# Substitutions in a nanobody against KefF

The target was the glutathione-regulated potassium-efflux system ancillary protein KefF, from Enterobacteriaceae.

Target sequence: MILIIYAHPYPQHSHANKRMIEQAEQLEGVEIRSLYHLYPDFNIDIAAEQQALSRADLVVWQHPMQWYSVPPLLKLWLDKVLAHGWAYGHNARALHGKSLLWAVTTGGGVHHFDIGSHPGFEVLAQPLQATALYCGMNWLPPFVTHCTFICDDETLQAQARHYRQRLLDWQEAPRG

Starting nanobody, numbered sequentially along the chain: EVQLVESGGGLVQAGGSLRLSCVASGITLGIYQMAWYRQPPGNERDWVATIDGSYAVYADSVKGRFTVSRDNAKNTLYLQMNSLEPEDTATYYCWDNFRSIWGQGTLVTVSS

Co-folded model of the target and the binder:
Amino acid sequence: MILIIYAHPYPQHSHANKRMIEQAEQLEGVEIRSLYHLYPDFNIDIAAEQQALSRADLVVWQHPMQWYSVPPLLKLWLDKVLAHGWAYGHNARALHGKSLLWAVTTGGGVHHFDIGSHPGFEVLAQPLQATALYCGMNWLPPFVTHCTFICDDETLQAQARHYRQRLLDWQEAPRG
Amino acid sequence: EVQLVESGGGLVQAGGSLRLSCVASGITLGIYQMAWYRQPPGNERDWVATIDGSYAVYADSVKGRFTVSRDNAKNTLYLQMNSLEPEDTATYYCWDNFRSIWGQGTLVTVSS
Repeated sequence: MILIIYAHPYPQHSHANKRMIEQAEQLEGVEIRSLYHLYPDFNIDIAAEQQALSRADLVVWQHPMQWYSVPPLLKLWLDKVLAHGWAYGHNARALHGKSLLWAVTTGGGVHHFDIGSHPGFEVLAQPLQATALYCGMNWLPPFVTHCTFICDDETLQAQARHYRQRLLDWQEAPRG
Repeated sequence: EVQLVESGGGLVQAGGSLRLSCVASGITLGIYQMAWYRQPPGNERDWVATIDGSYAVYADSVKGRFTVSRDNAKNTLYLQMNSLEPEDTATYYCWDNFRSIWGQGTLVTVSS
């Protein structure tokens, strides 16, 4: 079971993320939880989210990059759903052994993240990677889609098909 | 030190072929998203192809003519370019999508 936690504040204006969701919906064994559709008032049903996580073997955090980070509702989801005593802390093992895929889109060109002297885009992954590892999850190579505002439909559709293939390859991989 | 180094560019007549290489050091290419971009003279960098694992997708302008592949034993990404046209003239760059690392580029010139 793949669970996509999808957080886009303006899903009707998304070109890249919308195409990615449409491609993922073609796969069996994929559950998509669109946070801004489920919780437009930011009142997260923690028990429902934890039940969905418990069913998943792969968890995907899919969102547009906003100010080098996640949209506010995804941050709130992390803060509330990954609770002490459930996701981490003494005897908490609810997420142990599950895989985590960060599926992030950016609006600018590929060189937009060569700012300053930092080692590039991967620095922005570190807080999420630390979160996943602290909860006992296996961090997978992220899926990154750049240039969502400036790339043409051809490019965005090709990247969305790549996303579907990444998910399908994970479903078909042997598990130990 | 993480580096991507392209090679294999040069001058070729229209209809010809070239094979570009991108050798990575300091990182393992593995199953990470890698891409080829090209920058025609006086223009911006354009996407050419992306490979994720063994699965590849191409820009429409190069479909059927270009093939991207990866040799993980040599930590090398390849771009096979066939049926080259003058409009393919550009500096070709290897790109690590997650790490946001460009190679230095290799110039391909296709003469009419």

Every structure and effect on binding described here was computed rather than measured.

## Round 1: Y32F and D52K

In the starting binder, our first template, Y32 of CDR1 rested on target P141, while D52 of CDR2 lay against target H162 and formed a salt bridge with R166. Y32F with D52K likely made a far poorer binder, and the template stayed. The variant could not be placed reliably. A lysine facing target R166 would turn attraction into repulsion, a plausible cause, although Y32F may have contributed.

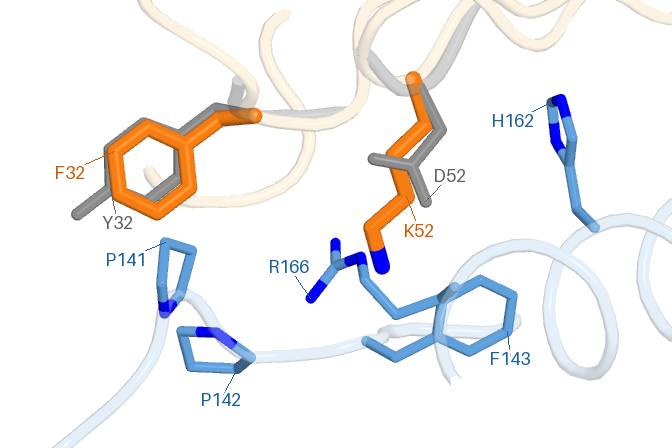
D52K and Y32F overlaid on the earlier pose near target P141, H162 and R166, with old side chains gray, new ones orange and target residues blue. Only one of the repeated predictions is pictured each time, with dashes for its possible hydrogen bonds; the discussion ignores those that don't recur across predictions.

## Round 2: A59R

Binder A59, in CDR2, had no consistent partner on the target. In this binder, A59R was predicted to boost binding, and the variant became the template. The arginine formed a salt bridge with target D152, apparently supplying both the reach and the charge to engage that acidic loop residue.

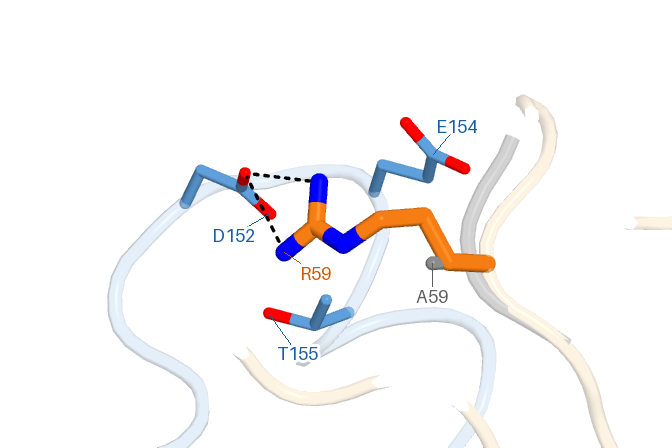
A59R beside target D152, E154 and T155.

## Round 3: R59A and F98Y

R59A removed the partner of target D152, while F98Y altered a CDR3 ring nestled among target F121, E122, A125 and P142. According to the model, the pair likely diminished binding, and it was dropped. Tyrosine kept the ring contacts and a backbone hydrogen bond with target E122, but alanine lost the salt bridge, and binder D60 lost a backbone hydrogen bond to target E154. These losses seemed to outweigh a new bond from binder W102 to target D114.

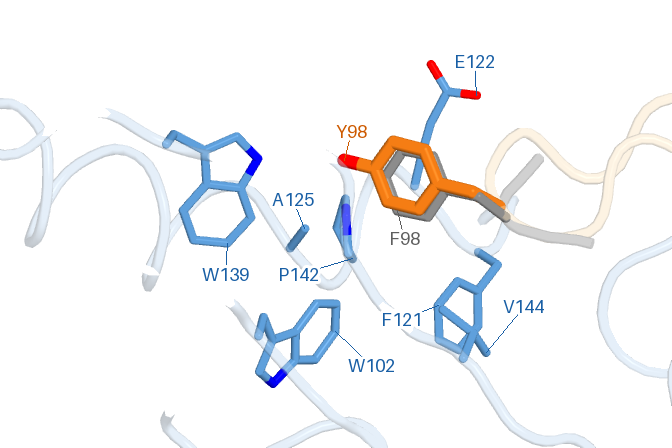
F98Y among target F121, E122, A125 and P142.

## Round 4: R99S

Binder R99, in CDR3, leaned on target E122 and paired with its charge. Carrying R99S, the binder was expected to attach far less firmly, so arginine stayed. No trustworthy pose emerged. Short and neutral, serine probably could replace neither the packing nor the attraction to this helical glutamate.

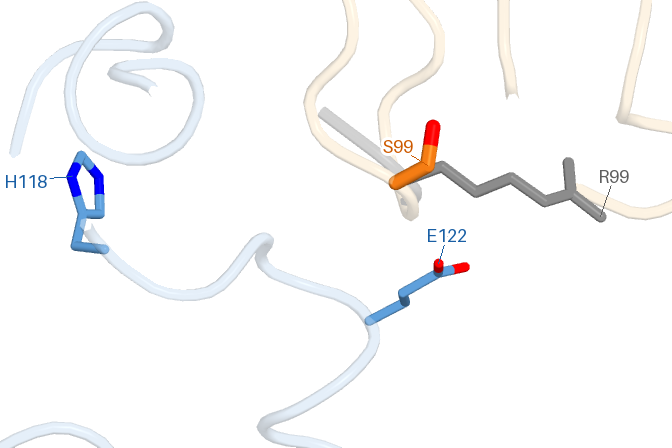
R99S near target H118 and E122.

## Round 5: F98Y

F98Y now came alone, adding a hydroxyl to the ring that met target F121, E122, A125 and P142. The result was likely on par with the template, which was retained. Tyrosine still touched the last three, though the F121 contact and the backbone bond with E122 were absent. This tolerance pointed to R59A as the costly substitution in round 3.

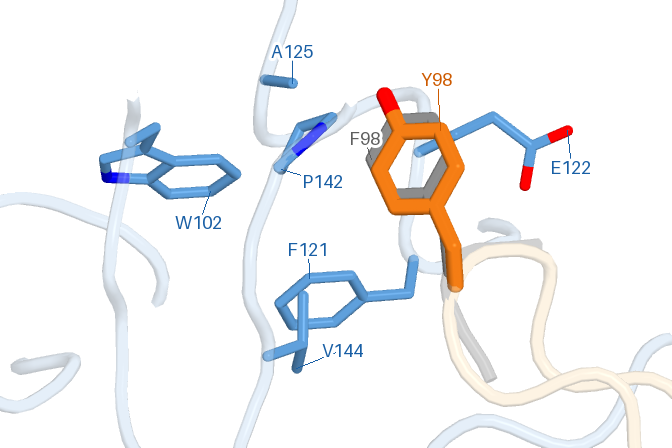
F98Y with target F121, E122, A125 and P142.

## Round 6: I51Q and W95T

Binder I51 in CDR2 only grazed target H162, whereas W95 in CDR3 sat against target V110. Together, I51Q and W95T reduced predicted binding and were discarded. Neither new side chain held a contact with the target. Losing a broad indole against valine was a plausible cost, but the effect of a polar residue at 51 could not be separated from it.

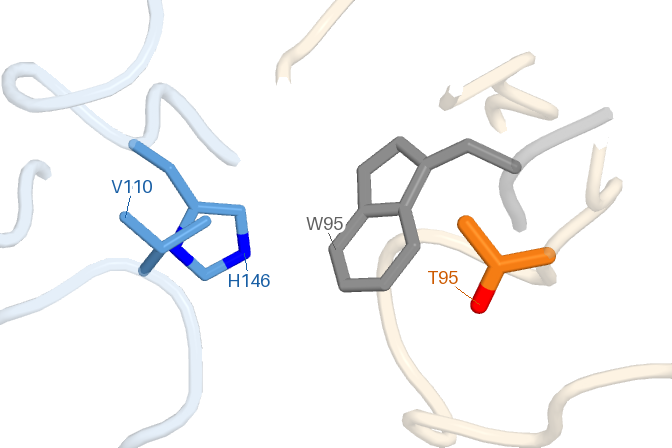
W95T near target V110 and H146.

## Round 7: T50L and D52S

Binder T50 and D52 both contacted target H162 from CDR2, with D52 also bridging to R166. The model indicated that T50L with D52S likely enhanced binding, and both entered the template. Leucine brushed target A158, Q159 and H162, serine kept the H162 contact without the salt bridge, and binder W47 gained a hydrogen bond to target T155. The binder may have settled better along this helix, though neither substitution could be credited alone.

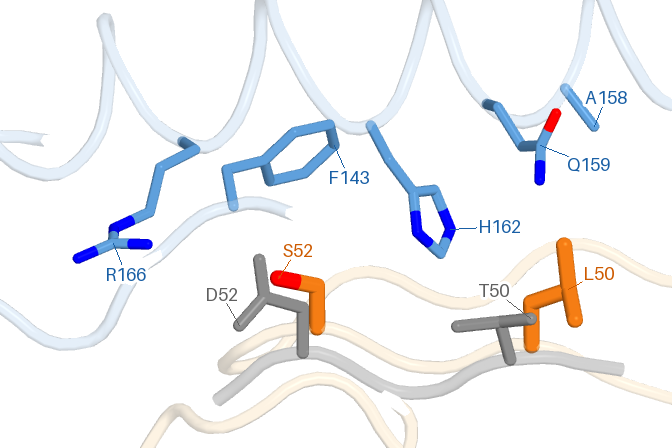
T50L and D52S beside target A158, Q159, H162 and R166.

## Round 8: R99Y

In the new template, binder R99 still lay against target E122, though without a salt bridge. With R99Y, the binder was predicted to hold on far less firmly, and the substitution was rejected. There was no dependable pose to inspect. Since a large aromatic fared badly just as serine had, the position probably needed arginine's charge or flexible reach more than bulk.

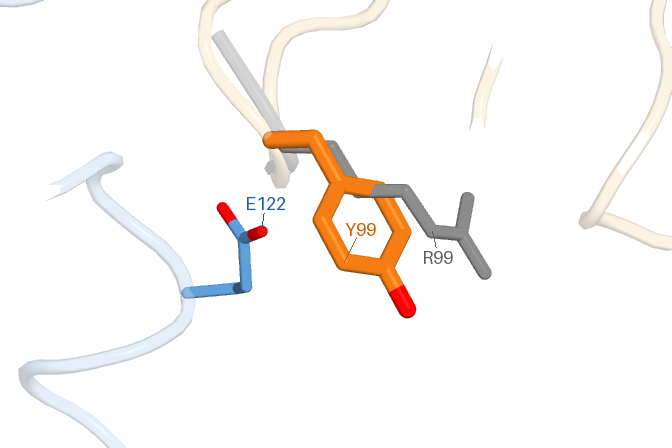
R99Y superimposed on the earlier pose beside target E122.

## Round 9: Y32K and F98V

Binder Y32 covered target P141, and F98 contacted target F121, E122, A125, P142 and V144. Y32K with F98V likely gave a much poorer binder than the template, and neither was kept. The model found no convincing placement. Valine was presumably too small for the largely nonpolar patch, and lysine offered proline no ring to stack against; either could have been responsible.

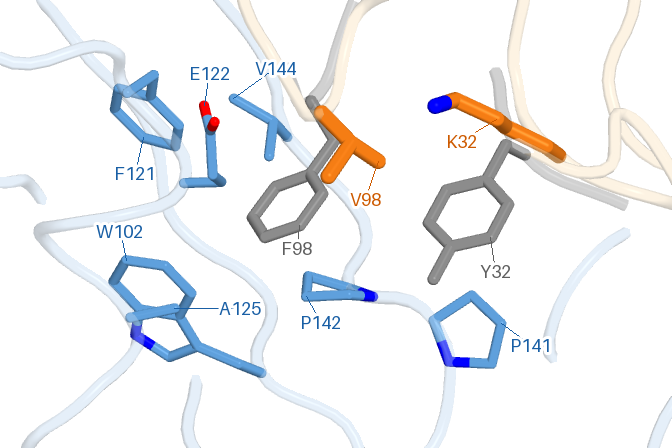
F98V and Y32K laid onto the earlier pose near target F121, A125, P141 and P142.

## Round 10: L50T and R59A

Binder L50 lightly touched target A158, Q159 and H162, while R59 by now bridged to both D152 and E154 and hydrogen-bonded to T155. Reverting them with L50T and R59A lowered predicted binding, so the template stood. Threonine regained its packing against target H162, but alanine engaged nothing, and binder W47 lost its bond to target T155. As in round 3, leaving the acidic patch without its arginine was a likely contributor.

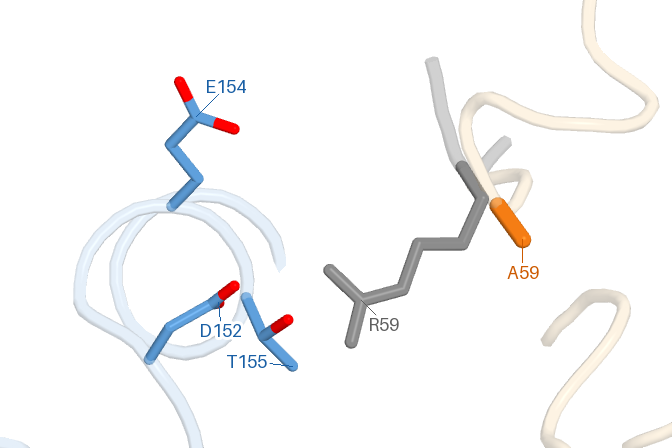
R59A opposite target D152, E154 and T155.

## Round 11: I31D and S52D

Binder I31 in CDR1 lay on target P141, and S52 on target H162. By the model's account, I31D with S52D likely strengthened binding, and this became the template. D52 recovered the salt bridge to target R166 and packed against F143 and H162, while D31 just skimmed target P141 and R166. Added negative charge near that arginine offered a reasonable explanation.

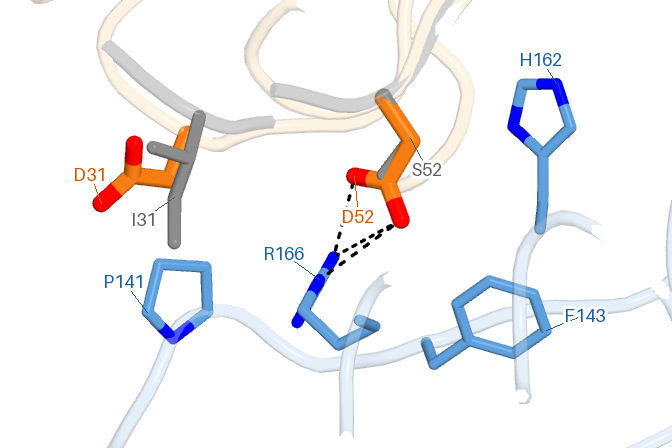
S52D and I31D near target P141, F143, H162 and R166.

## Round 12: D31F

Binder D31 made only glancing contact with target P141 and R166. Carrying D31F, the binder was expected to attach about as firmly, and aspartate stayed. Phenylalanine was just as peripheral, although binder Y37 lost contact with target V110, and binder D52 with target F143. Such indifference to chemistry at 31 suggested that restoring D52 had mattered more in round 11.

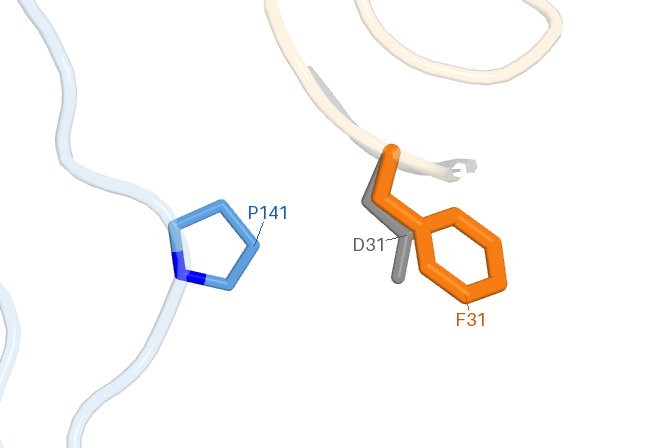
D31F beside target P141.

## Round 13: L50R and F98H

Binder L50 sat loosely against target A158, Q159 and H162, and F98 occupied its patch on target F121, E122, A125 and P142. L50R with F98H likely produced a far weaker binder, leaving the template unchanged. Without a credible pose, the cause remained uncertain. Arginine might have crowded the helix, or the smaller, more polar histidine might have suited the patch poorly.

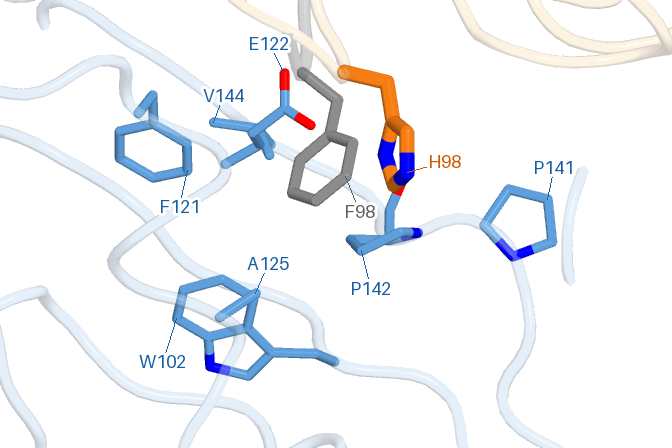
F98H overlaid on the earlier pose among target F121, E122, A125 and P142.

## Round 14: V57S

Binder V57, in CDR2, packed against target A158 and H162. In this binder, V57S improved predicted binding and was carried forward. Serine stayed against the histidine and added a hydrogen bond to it, suggesting that a small polar group suited the imidazole better. Elsewhere, binder N97 gained a backbone hydrogen bond to target H146, while binder D52 stopped packing against target F143 and H162.

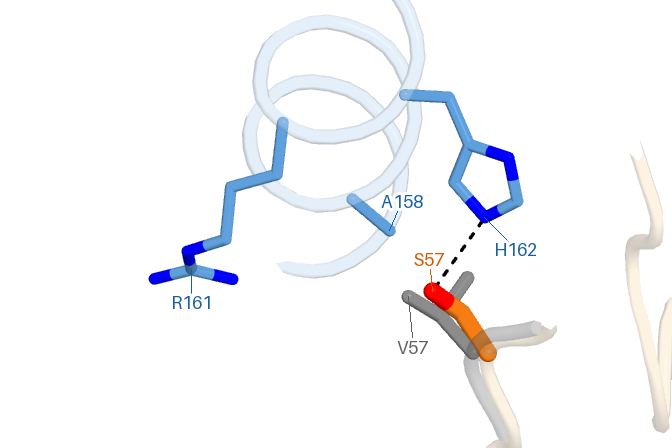
V57S beside target A158, R161 and H162.

## Round 15: D52N and R59T

Binder D52 paired with target R166, and binder R59 engaged target D152, E154 and T155. The model suggested that D52N with R59T greatly diminished binding, and both were set aside. Asparagine touched target F143 and H162 and bonded to the latter's backbone, but threonine found no partner, and binder W47 lost its hold on target T155 and A158. New packing elsewhere apparently could not compensate for losing the salt bridges at both ends of the helix.

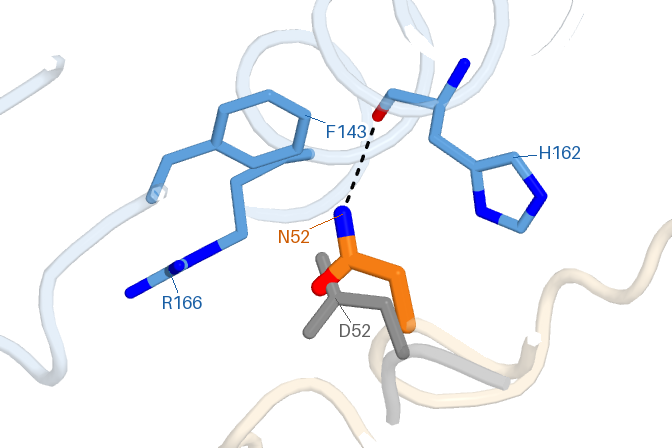
D52N near target F143, H162 and R166.

## Round 16: D31K and D52E

Binder D31 scarcely reached target R166, the salt-bridge partner of D52. With D31K and D52E, the binder was predicted to attach less firmly, so both aspartates remained. Glutamate kept the bridge and hydrogen-bonded to target H162, and lysine grazed target P141. However, binder Q33 left target F143 and V144 for H162, giving up its bond to the V144 backbone. The longer acid may have disturbed the fit, though a lysine near R166 could also have hurt.

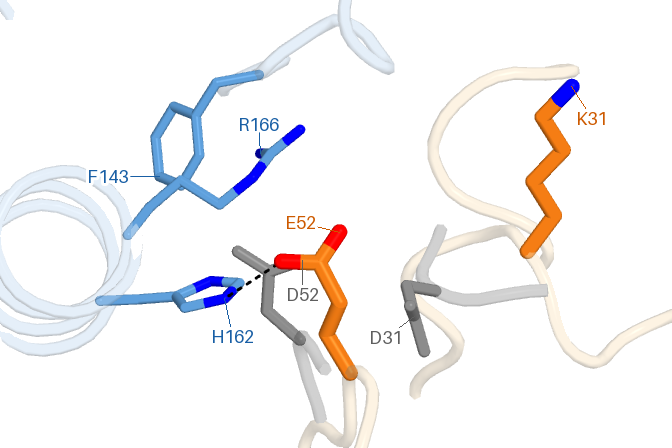
D52E and D31K with target F143, H162 and R166.

## Round 17: I51V

Binder I51 made only marginal contact with target H162. I51V likely left the binder on par with the template, and isoleucine was retained. Valine touched the histidine just as lightly, so the missing carbon probably contributed little to the interface.

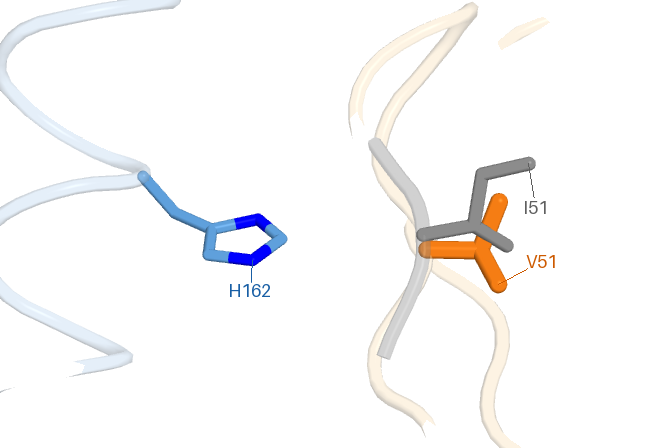
I51V beside target H162.

## I31D, T50L, V57S and A59R together

The best design was the template from round 14, which was predicted to bind far better than the starting nanobody and had a confidently modelled interface.

Final sequence: EVQLVESGGGLVQAGGSLRLSCVASGITLGDYQMAWYRQPPGNERDWVALIDGSYASYRDSVKGRFTVSRDNAKNTLYLQMNSLEPEDTATYYCWDNFRSIWGQGTLVTVSS

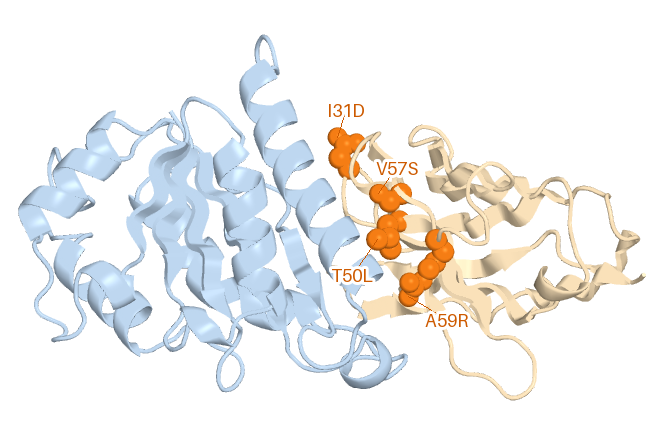
The whole final complex, with the target pale blue, the binder pale orange and the I31D, T50L, V57S and A59R side chains as orange spheres.

The predictions favored complementary charges at both ends of a target helix: binder R59 against target D152 and E154, and binder D52 against target R166, although serine at 52 was accommodated alongside T50L. Between them, they preferred a small hydrogen-bonding serine at 57 facing target H162, with binder W47 and Y55 lying along the helix. Leucine at 50 was never tested alone.

In CDR3, they favored phenylalanine or tyrosine at 98 on the patch around target A125 and P142, and arginine at 99 beside target E122. Binder Q33 and N97 hydrogen-bonded to the target strand at V144, while binder Y32 and W95 covered target P141 and V110. Positions 31 and 51 were peripheral, tolerating phenylalanine and valine respectively.

The clearest things to avoid were replacing binder R99 and stripping the charge from R59. On the weaker evidence of paired substitutions, the predictions also disfavored valine or histidine at 98, lysine, asparagine or glutamate at 52, arginine at 50, and loss of the rings at 32 or 95.